Researcher: The target is a HicA family toxin of a type II toxin-antitoxin system, from Caudoviricetes: MTVARRQESDVVGAVLEAAGLEYSVHVGRKHVKVKWELGGRKFSYSCAKTPSDWRALENCRCSVRRILRAEGVSV

The starting binder is an 89-residue minibinder: SIEEVRRLVRRLEREGLARFFSEEDLRVLREVKDAYEGAVRVRNRVMMAIVEAKRRGAPPSIVERLHEIANELSALADRFEEEERRAAS

Computed backbone of the complex, before any changes:
């Protein structure tokens, strides 16, 4: 898998995988929703369906890492 | 409907929860133009507000109120997506 031309959901999934978390991917008409659970609480993050530019991908990565860190997960 | 999303945004403001959102994110909350897209985008911004609330040491009750609104937005997004799927079939 190349790093170039990734979708936002691929980046979110990679962060969750690196954290050792199970997750599910739900493809909708215009968005992809990535869902996971921590401490009995359900989390989700909605991603663009089409490939995003570099800045948007980095924003997604940072956002998900911040969400996980706020829950006490080392990422 | 879009009004359900806007009602949740007004609830965030009325309950003093808007202080946990960045200026850019506040713009997202106030520019809701579509029910499904609005529910999706606003929910992502509420998740970032939860992060900020925890960073500031907000009381657990404040964090829970933000989670409740995020859950309601998730439920709206799921319902709107199902409605669109039925309309398209």
């Amino acid at each position: 898998m190349t790093v170039a031309r990734r979708q936002e959901s691929d980046v979110v999934g990679a962060v969750l995988e690196a954290a050792g978390l199970e997750y599910s991917v739900h493809v909708g008409r215009k968005h992809v929703k990535v869902k996971w659970e921590l401490g009995g609480r359900k989390f989700s993050y909605s991603c663009a369906k089409t490939p995003s530019d570099w800045r948007a991908l980095e924003n997604c990565r940072c956002s998900v890492r911040r969400i996980l860190r706020a829950e006490g997960v080392s990422v | 409907s879009i009004e359900e999303v806007r009602r949740l945004v007004r609830r965030l403001e009325r309950e003093g929860l808007a202080r946990f959102f960045s200026e850019e994110d506040l713009r997202v909350l106030r520019e809701v133009k579509d029910a499904y897209e609005g529910a999706v985008r606003v929910r992502n911004r509420v998740m970032m507000a939860i992060v900020e609330a925890k960073r500031r040491g907000a009381p657990p009750s404040i964090v829970e109120r933000l989670h409740e609104i995020a859950n309601e937005l998730s439920a709206l997004a799921d319902r709107f997506e199902e409605e669109e799927r039925r309309a398209a079939s």

Where do they meet?

Modeller: Binder helices 3 and 4 lie across the target's strands, including H31, K33 and R41 to S46, and helix 3 reaches the helical patch around target I67. Nearby is the target's G28 to K30 loop. Every structure and outcome here is computed, with no assay behind it.

Researcher: What does E81R do, in binder helix 4?

Modeller: Predicted binding is greatly reduced. The glutamate only grazes target G28, R29 and K33, yet with arginine the complex has no reliable placement. A positive charge probably suits these basic neighbours poorly.

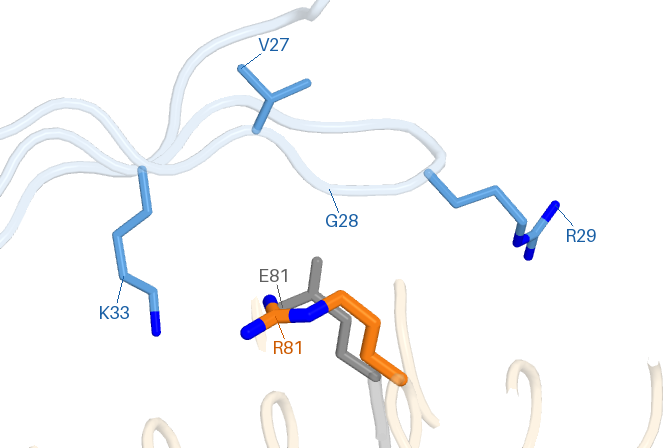
E81R near target G28, R29 and K33, with the old side chain gray, the new one orange and target residues blue. The close-ups each come from a single predicted structure, whose polar contacts are dashed; the text goes by what most predictions agree on, which may be fewer bonds.

Researcher: And R43W, in helix 3?

Modeller: Predicted affinity decreases sharply. Arginine hydrogen-bonds to target S44, whereas tryptophan just rests against it. Binder D78 gains a salt bridge to target K35, but the bulky ring may fit badly here.

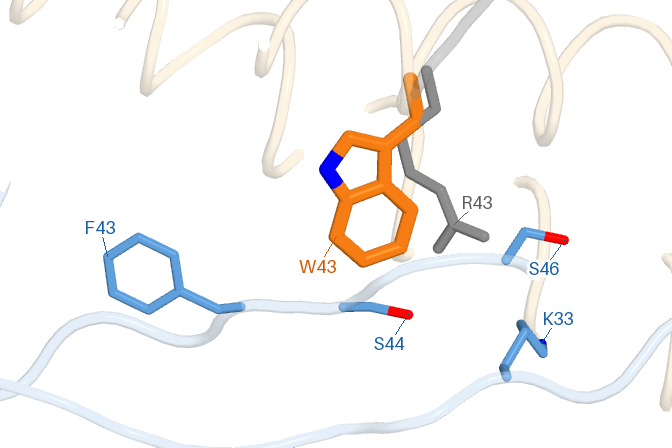
R43W beside target K33, F43, S44 and S46.

Researcher: What about E37Y, in the same helix?

Modeller: Predicted binding is much reduced. A hydrogen bond to target H31 gives way to packing against K30 and H31. An aromatic ring seems a poor substitute for a smaller polar group at this spot.

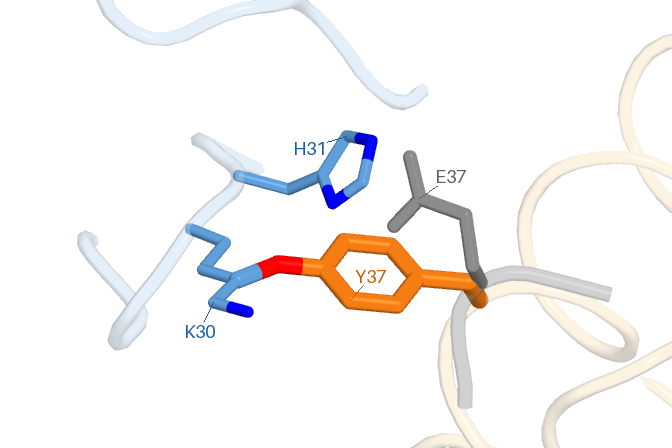
E37Y with target K30 and H31.

Researcher: Suppose K54M in helix 3 comes with H67N in helix 4.

Modeller: Predicted affinity decreases steeply, and no dependable pose emerges. Binder K54 lies against target A70 and pairs with E71, a salt bridge methionine cannot make. Binder H67 leans on target R41. Either mutation could be responsible.

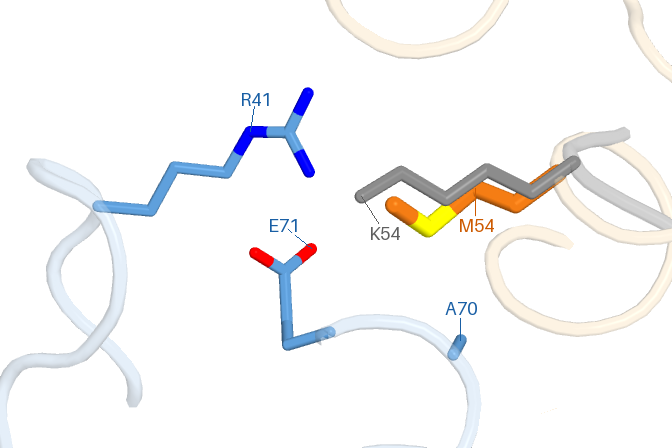
K54M among target R41, A70 and E71.

Researcher: How does V40H fare, in helix 3?

Modeller: Predicted binding is improved, so this candidate becomes the incumbent. Valine packs against target H31; histidine keeps that contact and also reaches S46, hydrogen-bonding to it. Binder Y36 gains a hydrogen bond to the target's K30 backbone, and binder S74 bonds to target K33. A ring that both packs and bonds appears to suit this polar strand surface.

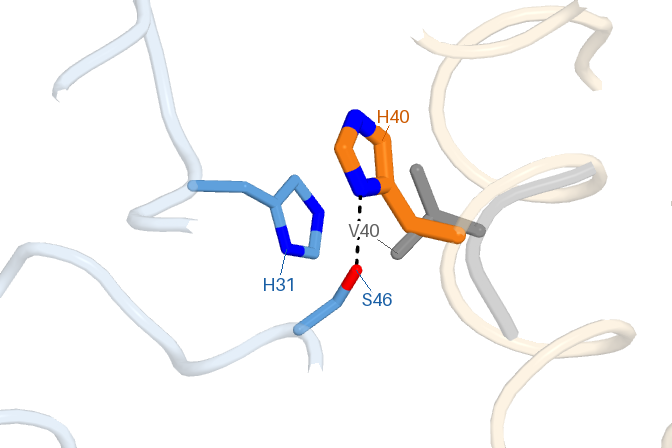
V40H next to target H31 and S46.

Researcher: With H40 in place, what does V51M do further along helix 3?

Modeller: Predicted affinity decreases greatly. Valine nestles against target R66, I67 and A70, while the methionine candidate has no trustworthy pose. Both are hydrophobic, so the longer chain may simply lack room.

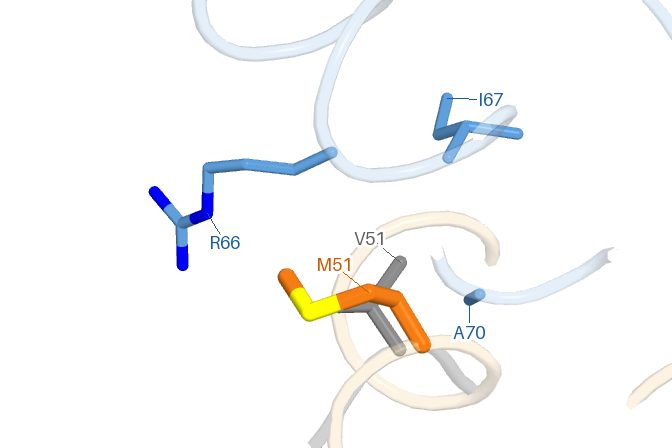
V51M facing target R66, I67 and A70.

Researcher: And H40I together with H67N?

Modeller: Predicted binding is heavily reduced, with the docking left uncertain. The pair removes the histidine bonded to target S46 and the one now packed against target R41 and F43. Their effects cannot be separated here.

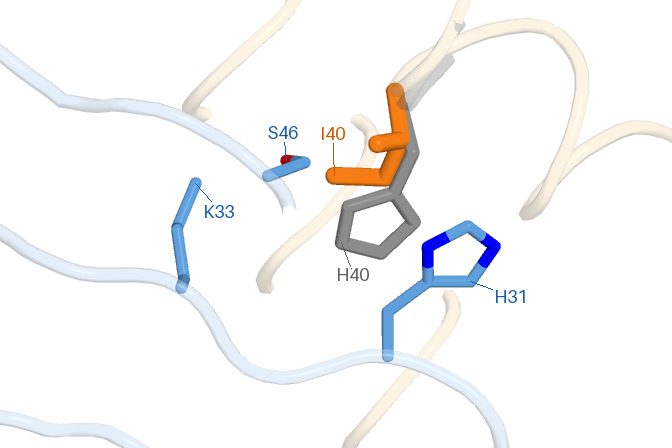
H40I laid onto the incumbent's pose, near target H31, K33 and S46.

Researcher: What happens with K54Y alone?

Modeller: There is a large decrease in predicted affinity. Tyrosine still touches target A70 but loses the salt bridge to E71. Like the earlier methionine it is uncharged, which suggests the positive charge matters.

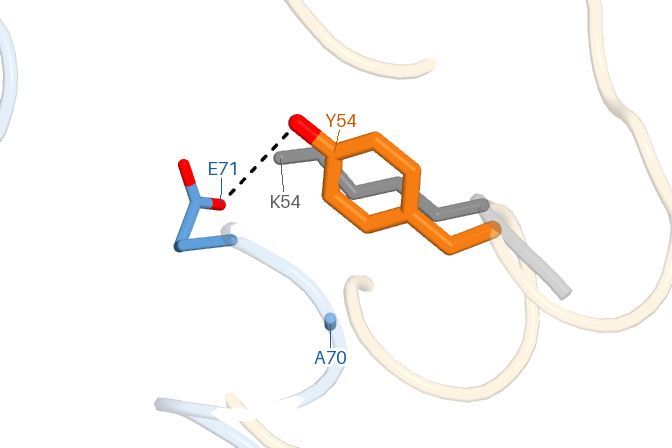
K54Y beside target A70 and E71.

Researcher: Take N44I in helix 3 with E81Q.

Modeller: Predicted binding is strongly reduced, and the binder finds no convincing position. In the incumbent, N44 packs against target Y45 and S46 and hydrogen-bonds to the S46 backbone, which isoleucine's side chain cannot do. Binder E81 touches target G28 and bonds to the R29 backbone; glutamine removes its charge. Either change could matter.

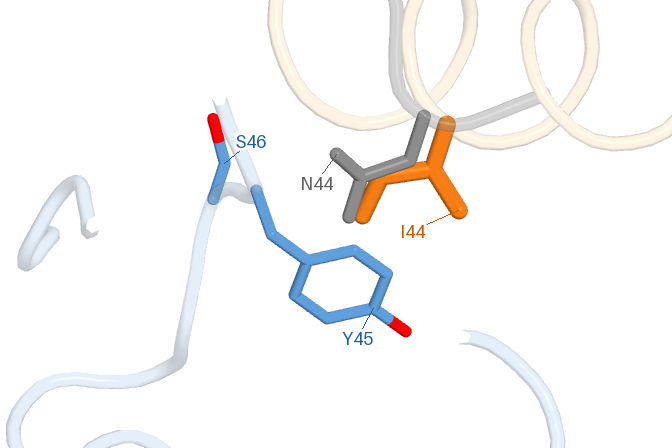
N44I against target Y45 and S46.

Researcher: What does H40I do by itself?

Modeller: Predicted affinity decreases sharply. Isoleucine still packs against target H31 and S46, but the hydrogen bond to S46 goes. So do binder Y36's bond to the K30 backbone and the packing of binder N44 on S46 and M48 on R66. Compared with valine and isoleucine, histidine's polar ring seems to seat the whole helix better.

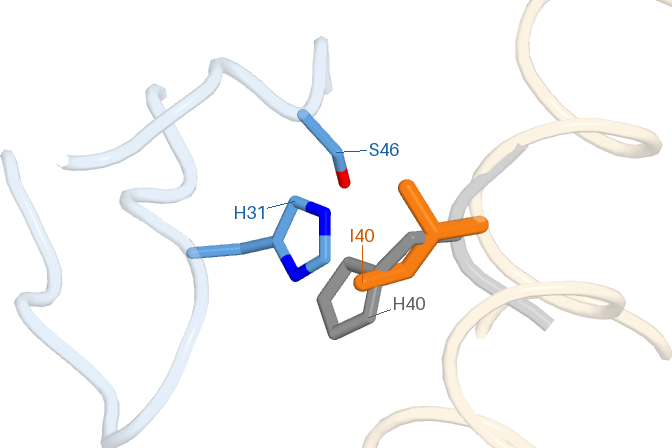
H40I with target H31 and S46.

Researcher: How about L26V in helix 2 plus M48D in helix 3?

Modeller: Predicted binding is greatly reduced. Binder position 26 makes no lasting target contact with either residue. Methionine covers target S63, R66 and I67, whereas aspartate only brushes the first two. Lost hydrophobic packing is the likelier cause, though L26V could affect the binder's fold.

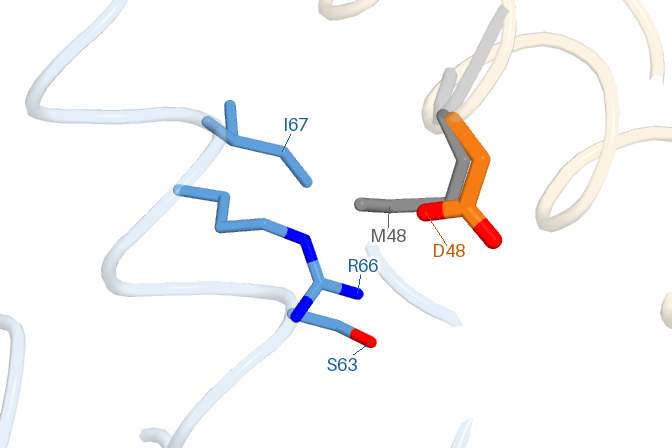
M48D opposite target S63, R66 and I67.

Researcher: And E37A with N44I?

Modeller: Predicted affinity decreases a great deal, with no credible pose. The new side chains cannot make the hydrogen bonds to target H31 and the S46 backbone. Both candidates containing N44I lose their pose, which casts suspicion on it without isolating it.

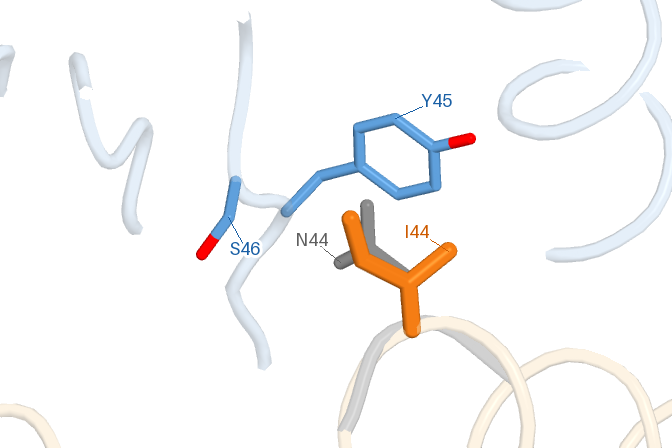
N44I laid onto the incumbent's pose, beside target Y45 and S46.

Researcher: What does E37N give?

Modeller: Predicted binding is essentially unchanged, and the incumbent stays. Asparagine loses the hydrogen bond to target H31 and only skims K30 and H31. That bond therefore looks dispensable, and the trouble with tyrosine was more likely its bulk.

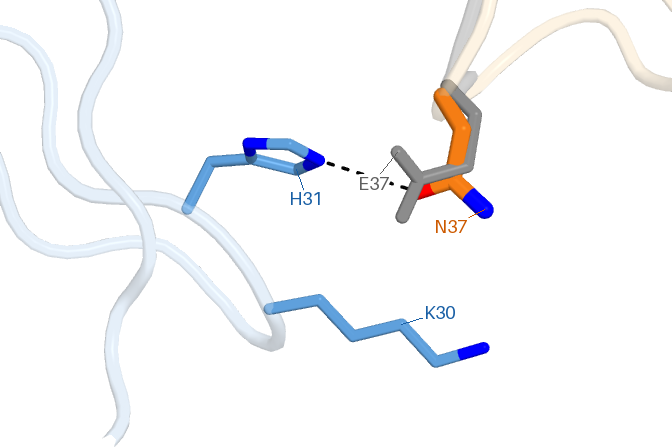
E37N near target K30 and H31.

Researcher: Consider R43L in helix 3 with S74D in helix 4.

Modeller: Predicted affinity increases, and both mutations enter the incumbent. Arginine's hydrogen bonds to target S44 disappear, with leucine only lightly touching K33 and S44. Aspartate keeps serine's backbone hydrogen bond to target K33, forms salt bridges with K33 and K35, and bonds to S44. Binder A77 also settles against K33. Removing a positive charge and adding a negative one plausibly suits these lysines, but neither mutation can be credited alone.

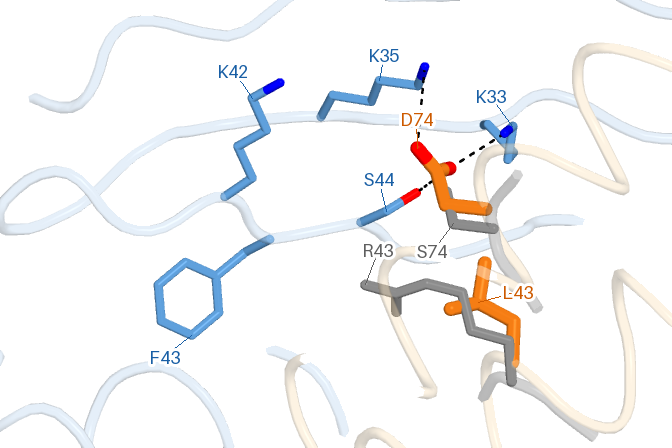
S74D and R43L among target K33, K35, F43 and S44.

Researcher: From there, what about E37L with L43I?

Modeller: Predicted binding is reduced. Glutamate packs against and hydrogen-bonds to target H31, which leucine scarcely reaches. Isoleucine packs against target S44, while binder Y36 loses a bond to the target's R29 backbone. Since E37N also gives up the H31 bond, that loss alone is a doubtful explanation; leucine's nonpolar character or isoleucine's branching may contribute.

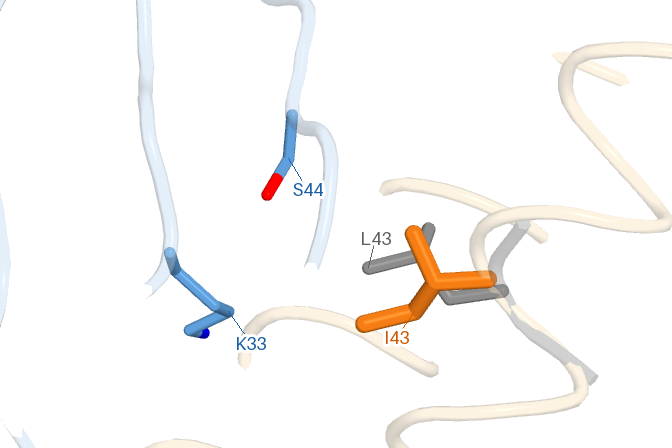
L43I next to target K33 and S44.

Researcher: And Y36H, in helix 3, with L43M?

Modeller: Predicted affinity stays about level, so neither is kept. Tyrosine hydrogen-bonds to the backbone of target R29, K30 and H31 and packs against the last two; histidine merely grazes H31. Methionine spreads over target K33 and S44 to S46, while binder A77 loses contact with K33. Gains and losses might cancel.

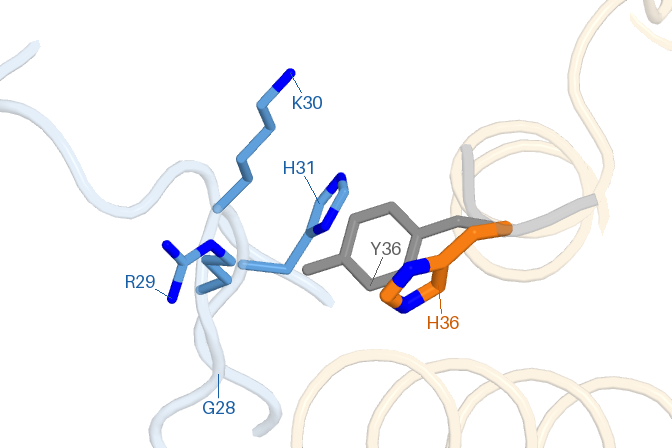
Y36H by target G28, R29, K30 and H31.

Researcher: What does Y36A do alone?

Modeller: Predicted binding is about unchanged, and the incumbent remains. Alanine makes no persistent target contact. Binder D74 gains packing against target K33 as binder H40 and A77 lose it. The contacts don't explain why losing tyrosine's bonds costs so little, but the earlier result needs no compensation from methionine.

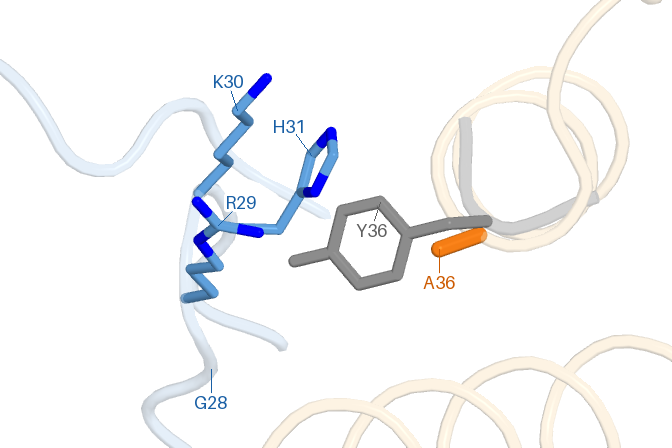
Y36A by target G28, R29, K30 and H31.

Researcher: Which design is best overall?

Modeller: The one carrying V40H, R43L and S74D. Its predicted binding is greatly improved over the start, and its interface is modelled with confidence: SIEEVRRLVRRLEREGLARFFSEEDLRVLREVKDAYEGAHRVLNRVMMAIVEAKRRGAPPSIVERLHEIANELDALADRFEEEERRAAS

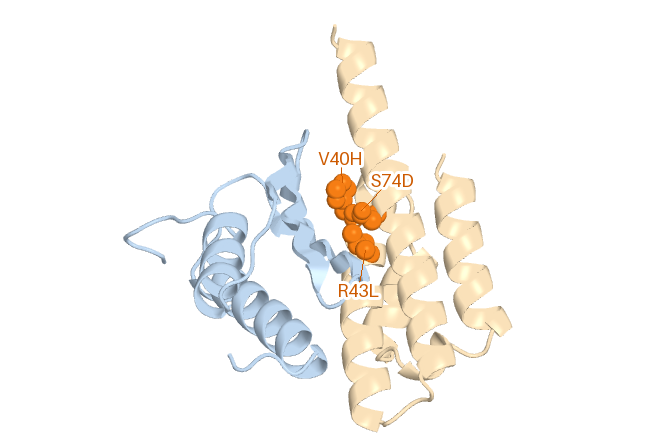
The final complex, with the target pale blue, the binder pale orange and side chains that differ from the start as orange spheres.

Researcher: What does this target want from a binder?

Modeller: The predictions favor hydrophobic packing on the target's helix and polar partners along its strands. Binder M47, M48 and compact V51 surround target I67, with positive K54 pairing with target E71. At binder position 40 they favor histidine, which packs against target H31 and bonds to S46. Binder N44, bonded to the S46 backbone, and H67, against target R41 and F43, look worth keeping, though neither is changed alone.

Along helix 4 they favor acidic residues facing the target's basic ones: binder E64 at R41, D74 and D78 at K33 and K35, and E81 and E84 at R29. The support for D74 is shared with L43.

Binder position 36 tolerates alanine despite tyrosine's many contacts, and 37 accepts asparagine. The predictions argue against large aromatics at binder positions 37, 43 and 54, isoleucine at 40, a longer chain at 51, a positive charge at 81 and, less certainly, aspartate at 48.